Substitutions in an antibody Fv against a fungal DUF952 protein

The chemical problem at this site was how to hold a surface made mostly of loops. The target, a DUF952 domain-containing protein from Chytriomycetaceae, presented exposed backbone, a stretch rich in proline and alanine, and a mixture of aromatic and charged side chains. All structures and binding effects described here were computed, and none was measured.

Target sequence: MTSQFVYKILTTSQWPIDASKAFPTPIDERDNFVHLSTAVQAHRVASLFYSNEKTIIILTIPVANIKEGELVWEAPVHPAPIPGQEAAPPSTELYPHLYGKLTQELIGRVTEVSQNAEGKWEFTLE

Starting Fv: VH: EVQLQQSGAELVRPGALVKLSCKASGFSSTYRPIHWVKQRPEQGLELIGWIVLGNGKTIYDPKFQDKASITADTSSNTAYLQLSSLTSEDTAVYYCARGLRQLLAYWGQGTTLTVSS VL: DIKMTQSPSSMSASLGESVTITCKASRDIEYAISWYQQKPWKSPKTLIYYANRLEDGVPSRFSGSGSGQDYSLTISSLESDDTATYYCLQVYSQLWTFGSGTKLELK

A model of the two together, with the target as the first chain:
Amino acid sequence: MTSQFVYKILTTSQWPIDASKAFPTPIDERDNFVHLSTAVQAHRVASLFYSNEKTIIILTIPVANIKEGELVWEAPVHPAPIPGQEAAPPSTELYPHLYGKLTQELIGRVTEVSQNAEGKWEFTLE
Amino acid sequence: EVQLQQSGAELVRPGALVKLSCKASGFSSTYRPIHWVKQRPEQGLELIGWIVLGNGKTIYDPKFQDKASITADTSSNTAYLQLSSLTSEDTAVYYCARGLRQLLAYWGQGTTLTVSS
Amino acid sequence: DIKMTQSPSSMSASLGESVTITCKASRDIEYAISWYQQKPWKSPKTLIYYANRLEDGVPSRFSGSGSGQDYSLTISSLESDDTATYYCLQVYSQLWTFGSGTKLELK
């Protein structure tokens, strides 16, 4: 499955990105790469990590904008972020990681989304 | 071709200072850490610390914070390990290694340091 | 800091046998462990990553297992070329930590 786009979710305080920094979020700084998502993965990421945010920013990043070799598909390091659940066994699902600086030139589109009245994320990505 | 080329063997006296190098080539990103690993004769592997070439970020094992200084020259894709106040305990092979996030996939050939009075 | 307790420190085994080497982490490391083989005067070689994934070119007689704090490397159908020292490495935290190593000798 070859995706044409990958996605970055930010809080409203993390957008616009700070041009002086390579990594826009603390977990990216911890791991030394920008955590990205597929369209399908983005909904899960929003639910797991952004449930306390009213509004988030989704960056659409064309894969073609990323320097060859900087986008790496890898297993997650911390696969069980939900409190009270055991970590799942290793899976074959891979996540896109950007080993490079997230710059404005990489970004194809910026989408602001808010939780609906039921506190759920409803958005469509390509 | 991905390579980590380390500097040659060193024979030094106690109390001296030495700077070992590790040149990375064939890598497409400077944001993957280069790790330094110590192995004394007939002993196990000990991680000293690592550096991200792209921004100079370093992490050290506390055991080595007063012994080691890790630096980089991004223009040459080279990481350095400086060891100070050398003693016989510093006699070891020193490896650099570069990993994917989940493993150390690429290893240099190692540099033998001998500290001899 | 995460401590990795590796056992045994050494072992002997016969050709064709199966051996298991264990590493216990001081906390749950969520499968973030890799295994290395090192022969005398050589750089370490990756065998297993992410607990049970085989590195390309590594024979399938090497396998990894475990979860939580407890992980194992199993080598089946031992060959003379398997004489080496084996290490685990936790890759969960920012400061990675090796186990103390297991020397394996073929009888």
């Amino acid at each position: 499955m070859t995706s044409q786009f990958v996605y970055k979710i930010l809080t409203t305080s993390q957008w616009p990105i700070d041009a002086s920094k390579a990594f826009p979020t603390p977990i990216d700084e911890r791991d030394n790469f920008v955590h990205l998502s597929t369209a399908v993965q983005a909904h899960r990421v929003a639910s797991l990590f952004y449930s306390n945010e009213k509004t988030i920013i989704i960056l659409t990043i064309p894969v073609a904008n990323i320097k060859e070799g900087e986008l790496v598909w890898e297993a997650p390091v911390h696969p069980a972020p939900i409190p009270g659940q055991e970590a799942a066994p290793p899976s074959t699902e891979l996540y896109p990681h950007l080993y490079g600086k997230l710059t404005q030139e990489l970004i194809g589109r910026v989408t602001e989304v808010s939780q609906n009245a039921e506190g759920k994320w409803e958005f469509t990505l390509e | 071709e991905v390579q980590l080329q380390q500097s040659g063997a060193e024979l030094v006296r106690p109390g001296a200072l030495v700077k070992l190098s590790c040149k990375a080539s064939g890598f497409s990103s400077t944001y993957r850490p280069i790790h330094w690993v110590k192995q004394r004769p007939e002993q196990g592997l000990e991680l000293i610390g690592w550096i991200v070439l792209g921004n100079g970020k370093t992490i050290y094992d506390p055991k080595f914070q007063d012994k080691a200084s890790i630096t980089a020259d991004t223009s040459s894709n080279t990481a350095y390990l400086q060891l100070s106040s050398l003693t016989s305990e510093d006699t070891a092979v020193y490896y650099c290694a570069r990993g994917l996030r989940q493993l150390l996939a690429y290893w240099g050939q190692g540099t033998t340091l001998t500290v001899s009075s | 800091d995460i401590k990795m307790t590796q056992s045994p420190s050494s072992m002997s085994a016969s050709l064709g046998e199966s051996v298991t080497i264990t590493c216990k982490a001081s906390r749950d490391i969520e499968y973030a462990i890799s295994w290395y083989q090192q022969k005398p005067w050589k750089s370490p070689k990756t065998l297993i990553y992410y607990a049970n994934r085989l590195e390309d070119g590594v024979p399938s007689r090497f396998s990894g297992s475990g979860s939580g704090q407890d992980y194992s490397l199993t080598i089946s159908s031992l060959e003379s070329d398997d004489t080496a020292t084996y290490y685990c490495l936790q890759v969960y935290s920012q400061l990675w930590t090796f186990g103390s190593g297991t020397k394996l000798e073929l009888k």

Numbering runs sequentially along each chain and follows no antibody scheme. Residues marked heavy or light belong to the binder. Each trial was compared with the reference, the best design up to that point, which at first was the starting Fv.

Trial 1. Heavy arginine 101, in CDR-H3, was changed to leucine. The arginine lay against target Phe33 and Val77, and its backbone hydrogen-bonded to target Glu74. The predicted verdict was roughly neutral for binding, and the reference stood. Leucine rested on the same target residues without the backbone bond, while heavy Arg32 gained a hydrogen bond to target Tyr99. Nonpolar contact may have supplied much of what arginine offered in this pose.

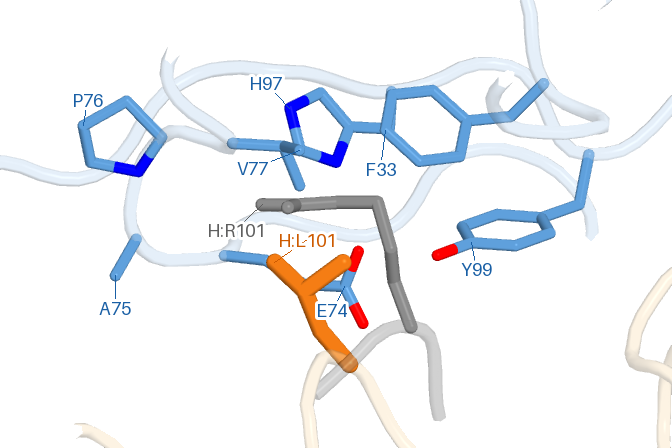
Heavy arginine 101 to leucine near target Phe33, Glu74 and Val77, with the old side chain gray, the new one orange and the target's residues blue. Dashes in these pictures mark polar contacts in a single prediction; the text follows the consensus of the predictions, so the two can differ.

Trial 2. Light tyrosine 92, which touched target His78 from CDR-L3, was changed to arginine. Against the target, this made for an essentially unchanged binder in the prediction, and it was not kept. The arginine gave up the histidine contact and sat near the like charge of target Arg30. Neither effect seemed to matter much here.

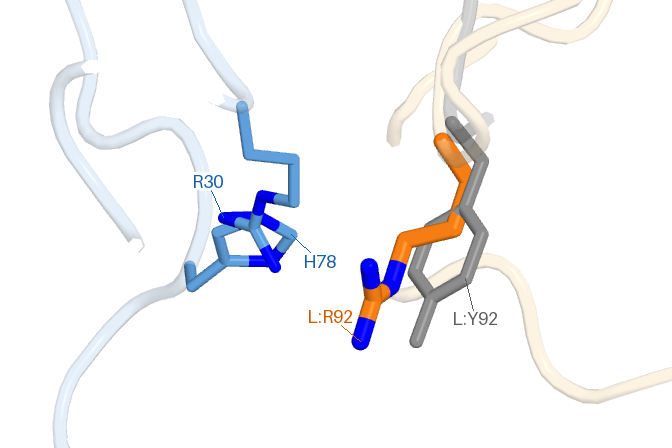
Light tyrosine 92 to arginine, with target Arg30 and His78.

Trial 3. Light tyrosine 31, in CDR-L1, was changed to glutamate. The tyrosine hydrogen-bonded to the backbone of target Ala88 and lay along Ala88, Pro89 and Pro90. The substitution made predicted binding far weaker. No reliable pose emerged, so the reason could only be inferred: a carboxylate is costly to strip of water, and this uncharged stretch offered little compensation.

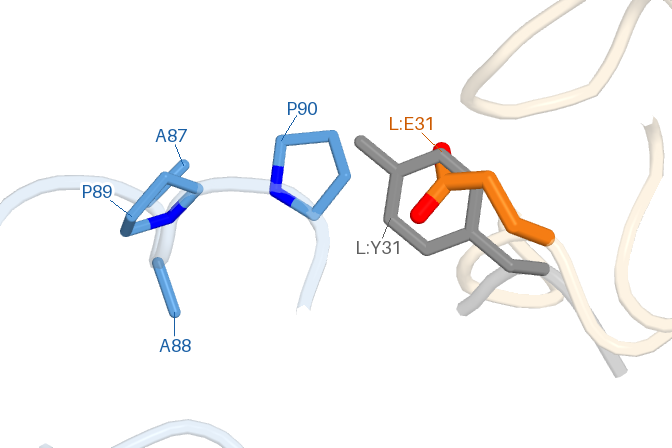
Light tyrosine 31 to glutamate beside target Ala88, Pro89 and Pro90.

Trial 4. Light tyrosine 50, in CDR-L2, was changed to phenylalanine. Its ring had rested on target Ala75 and Pro90. The substitution left the Fv an about equally good binder as modelled, and tyrosine stayed. Phenylalanine only grazed target Pro76, which suggested that neither the hydroxyl nor the original ring contacts were decisive at this stage.

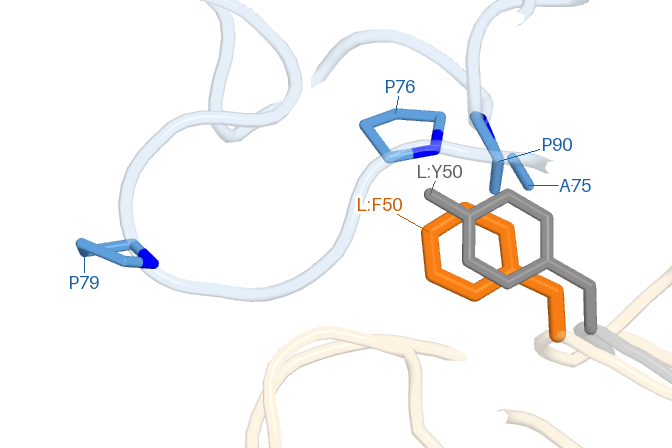
Light tyrosine 50 to phenylalanine among target Ala75, Pro76 and Pro90.

Trial 5. Heavy arginine 101, with its contacts to target Phe33, Glu74 and Val77, was changed to tyrosine. Once this was introduced, the predicted interaction weakened greatly, and the complex could not be placed with confidence. Since leucine had been tolerated, loss of charge was an unlikely cause. A broad, rigid ring probably fitted poorly where aliphatic chains could adapt.

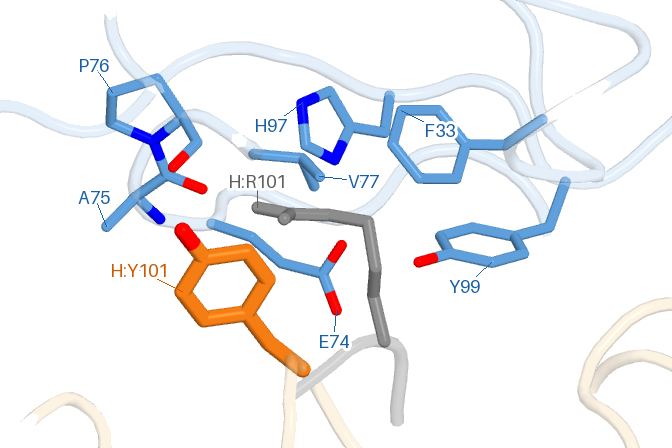
Heavy arginine 101 to tyrosine near target Phe33, Glu74 and Val77.

Trial 6. Heavy lysine 57, in CDR-H2, was changed to isoleucine. The lysine hydrogen-bonded to target Asn32 and to the backbone of target Glu29. The computed verdict was strongly destabilizing for binding. The variant had no dependable pose, plausibly because a short, branched hydrocarbon could neither reach nor satisfy these polar groups.

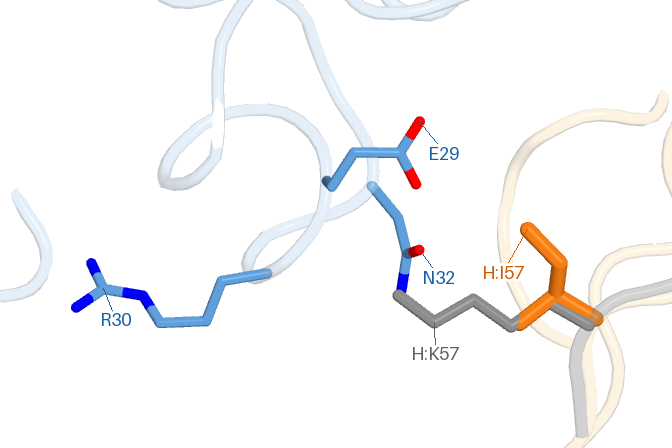
Heavy lysine 57 to isoleucine, with the variant laid onto the earlier design's pose beside target Glu29, Arg30 and Asn32.

Trial 7. Heavy proline 33, which only brushed target Asn32 from CDR-H1, was changed to asparagine. This made for a much worse predicted binder, with no trustworthy model of the complex. So faint a contact did not explain the loss. Proline restricts the backbone, and it may have held the loop in shape for its neighbours.

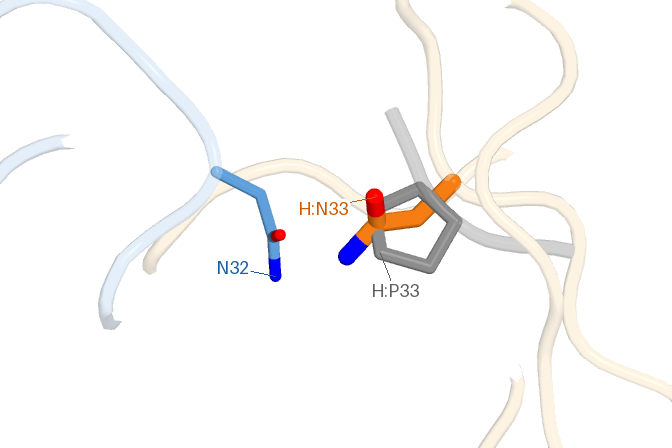
Heavy proline 33 to asparagine, with target Asn32.

Trial 8. Heavy serine 29, in CDR-H1, was changed to aspartate. The serine hydrogen-bonded to the backbone of target Tyr99. The substitution made expected binding far weaker and left the pose unresolved. A negative charge may have been unwelcome so close to the target backbone and to Glu70.

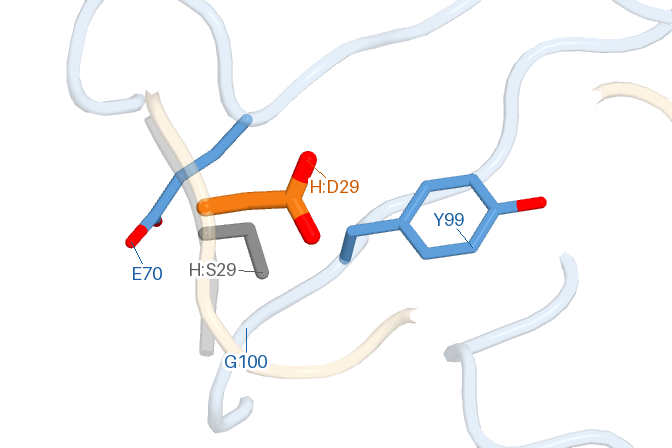
Heavy serine 29 to aspartate near target Glu70, Tyr99 and Gly100.

Trial 9. Heavy leucine 100, in CDR-H3, was changed to threonine. The leucine made only glancing contact with target Glu74. The substitution left the Fv a stronger predicted binder, and this design became the reference. Threonine hydrogen-bonded to Glu74, apparently giving the acid a compact polar partner. The backbone of heavy Arg101 also bonded to target Tyr99, heavy Gln102 bonded to the backbone of target Ala75, and light Arg53 settled against that alanine. Part of the gain may have come from this wider adjustment.

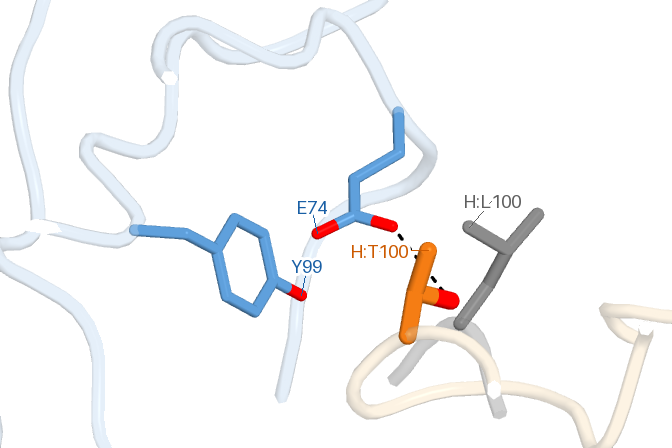
Heavy leucine 100 to threonine, with target Glu74 and Tyr99.

Trial 10. Light tyrosine 31 was changed to asparagine. In the new reference, the tyrosine hydrogen-bonded to the backbone of target Ala88 and touched Pro90. With the substitution in place, the modelled interaction strengthened, and asparagine was carried forward alongside heavy Thr100. It preserved these contacts, while light Tyr50 gained contact with target Ser91. The ring was thus dispensable. Taken with the glutamate result, this suggested a preference for a neutral hydrogen-bonding group, with the smaller one perhaps letting the target loop settle better.

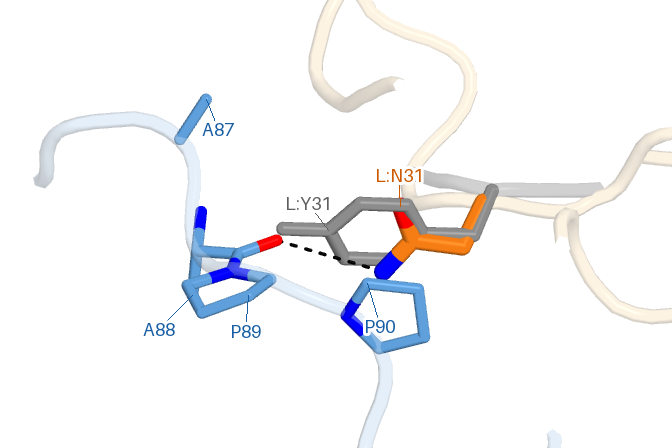
Light tyrosine 31 to asparagine beside target Ala88, Pro89 and Pro90.

Trial 11. Light arginine 53, in CDR-L2, was changed to lysine. The arginine lay against target Ala75 and Thr92 and hydrogen-bonded to the backbone of Ser91 and Glu93. The predicted verdict was destabilizing for binding. Lysine retained only the bond to Ser91, and heavy Thr100 fitted less closely against target Glu74. Charge alone seemed insufficient, probably because arginine's flat guanidinium can bridge separate backbone carbonyls more readily than an amine.

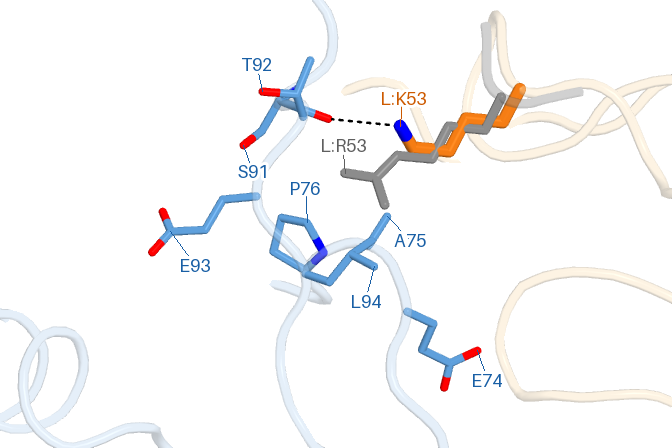
Light arginine 53 to lysine near target Ala75, Ser91, Thr92 and Glu93.

Trial 12. Heavy threonine 100, which nestled against target Glu74 and hydrogen-bonded to it, was changed to tyrosine. Against the target, this made for a far worse binder in the computation. Tyrosine merely skimmed target Val72 and Glu74, and heavy Arg101 lost a salt bridge that it made to target Asp31 in the reference. The ring probably held its hydroxyl too far out to stand in for threonine's and disturbed the loop.

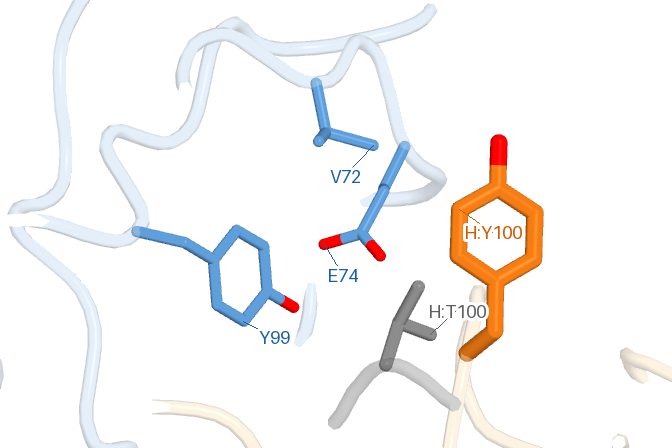
Heavy threonine 100 to tyrosine, with target Val72, Glu74 and Tyr99.

Trial 13. Heavy tyrosine 31, in CDR-H1, was changed to arginine. The ring rested on target Ala22, Phe23 and Gly100. The substitution made predicted binding weaker. Arginine hydrogen-bonded to the backbone of target Ala22 and ran along Tyr99, Gly100 and Lys101, but left Phe23. The new contacts apparently did not repay the lost aromatic packing, and the positive charge of Lys101 may have added a penalty.

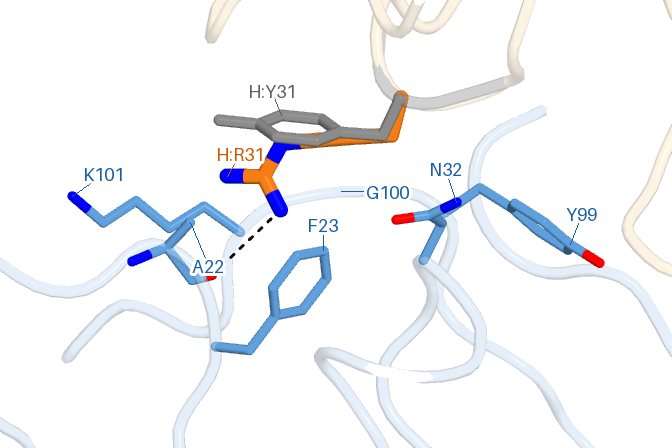
Heavy tyrosine 31 to arginine among target Ala22, Phe23, Tyr99, Gly100 and Lys101.

Trial 14. Light tyrosine 50 was changed to tryptophan. By now the tyrosine touched target Ala75, Pro76, Pro90 and Ser91 and hydrogen-bonded to the Ser91 backbone. The substitution left the Fv a much weaker binder as modelled. Tryptophan kept only the Ala75 contact, and heavy Gln102 came away from target Val77. Because phenylalanine had been tolerated, though in an earlier reference, excess bulk seemed a likelier cause than the missing hydroxyl.

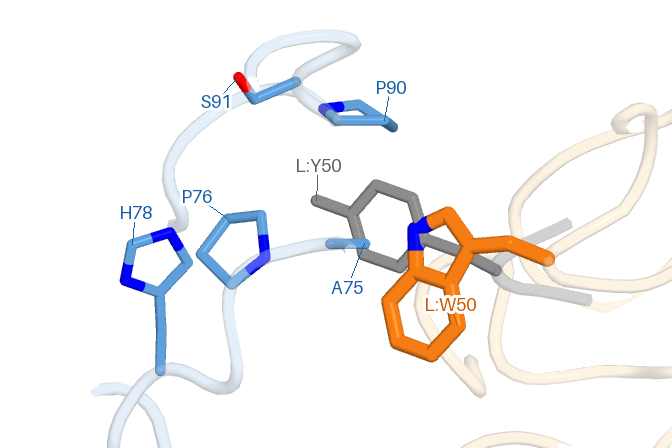
Light tyrosine 50 to tryptophan among target Ala75, Pro76, Pro90 and Ser91.

Trial 15. Light arginine 53, which touched target Ala75 and spanned Ser91 to Glu93, was changed to serine. Once this was introduced, the predicted interaction weakened sharply. Serine made no lasting contact with the target, and a new hydrogen bond from light Tyr92 to target His78 did not compensate. The order of arginine, then lysine, then serine suggested that this position needed both reach and a broad hydrogen-bond donor.

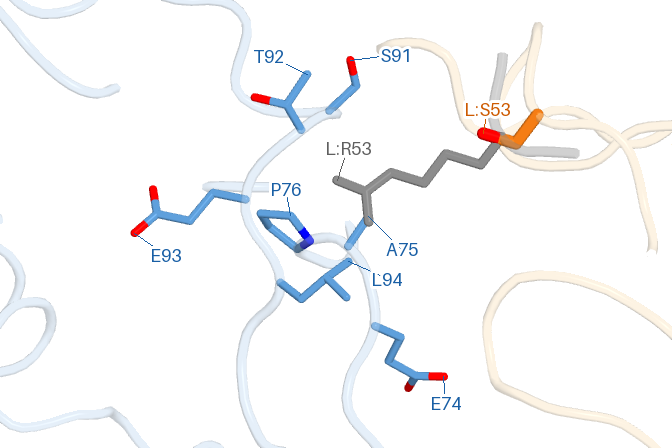
Light arginine 53 to serine near target Ala75, Ser91, Thr92 and Glu93.

Trial 16. Heavy serine 29, which touched target Tyr99 and hydrogen-bonded to its backbone, was changed to alanine. The computed verdict was strongly destabilizing for binding. Alanine had no persistent target contact, and heavy Ser28 lost its bond to the backbone of target Gly69. This edge of CDR-H1 may have loosened, although the lost bonds were not shown to be the cause.

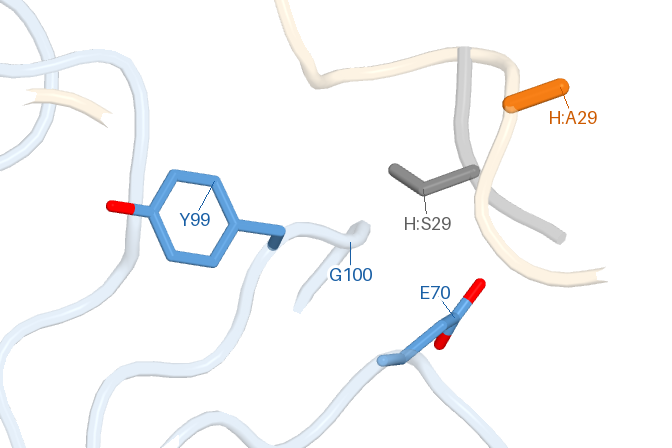
Heavy serine 29 to alanine near target Glu70, Tyr99 and Gly100.

Trial 17. Heavy serine 29, the same partner of target Tyr99, was changed to tyrosine. This made for a largely unchanged binder in the prediction, and the reference was retained. Like alanine, tyrosine found no stable contact, and heavy Ser28 parted from target Gly69. The serine's hydrogen bond was therefore not indispensable, and the contacts did not explain why tyrosine was tolerated when alanine was not.

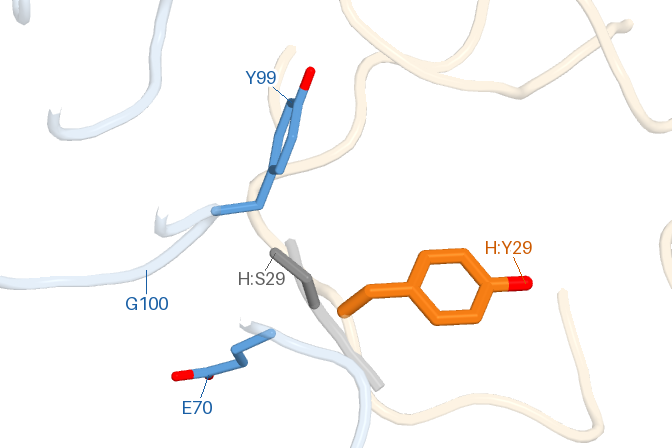
Heavy serine 29 to tyrosine near target Glu70, Tyr99 and Gly100.

The best design was that of trial 10, which combined heavy leucine 100 to threonine with light tyrosine 31 to asparagine. It was predicted to bind far better than the starting Fv, and its interface was modelled with confidence.

Final Fv: VH: EVQLQQSGAELVRPGALVKLSCKASGFSSTYRPIHWVKQRPEQGLELIGWIVLGNGKTIYDPKFQDKASITADTSSNTAYLQLSSLTSEDTAVYYCARGTRQLLAYWGQGTTLTVSS VL: DIKMTQSPSSMSASLGESVTITCKASRDIENAISWYQQKPWKSPKTLIYYANRLEDGVPSRFSGSGSGQDYSLTISSLESDDTATYYCLQVYSQLWTFGSGTKLELK

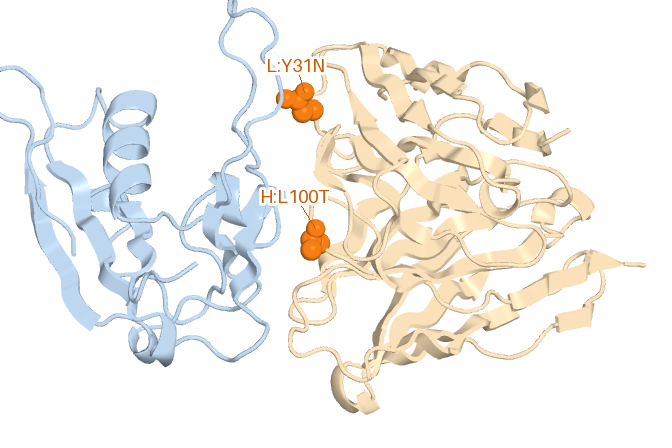
The whole final complex, with the target pale blue, the binder pale orange and the side chains that differ from the start as orange spheres.

Against this target, the predictions favored polar side chains of the right length, often directed at exposed backbone. These were a small hydroxyl at heavy 100 for target Glu74, a neutral amide at light 31 for target Ala88, arginine at light 53 for target Ser91 and Glu93, and lysine at heavy 57 for target Glu29 and Asn32. For packing, they favored tyrosine at heavy 31 against target Phe23, a ring no larger than tyrosine's at light 50 among the target's prolines, and an aliphatic stem at heavy 101 against target Phe33 and Val77. Arginine there also reached target Asp31 in the final design. Proline was preferred at heavy 33, serine or tyrosine served at heavy 29, and light 92 tolerated arginine.

The predictions argued against acids at light 31 and heavy 29, alanine at heavy 29, tyrosine at heavy 100 or 101, tryptophan at light 50, arginine at heavy 31, and shorter replacements for light Arg53 or heavy Lys57.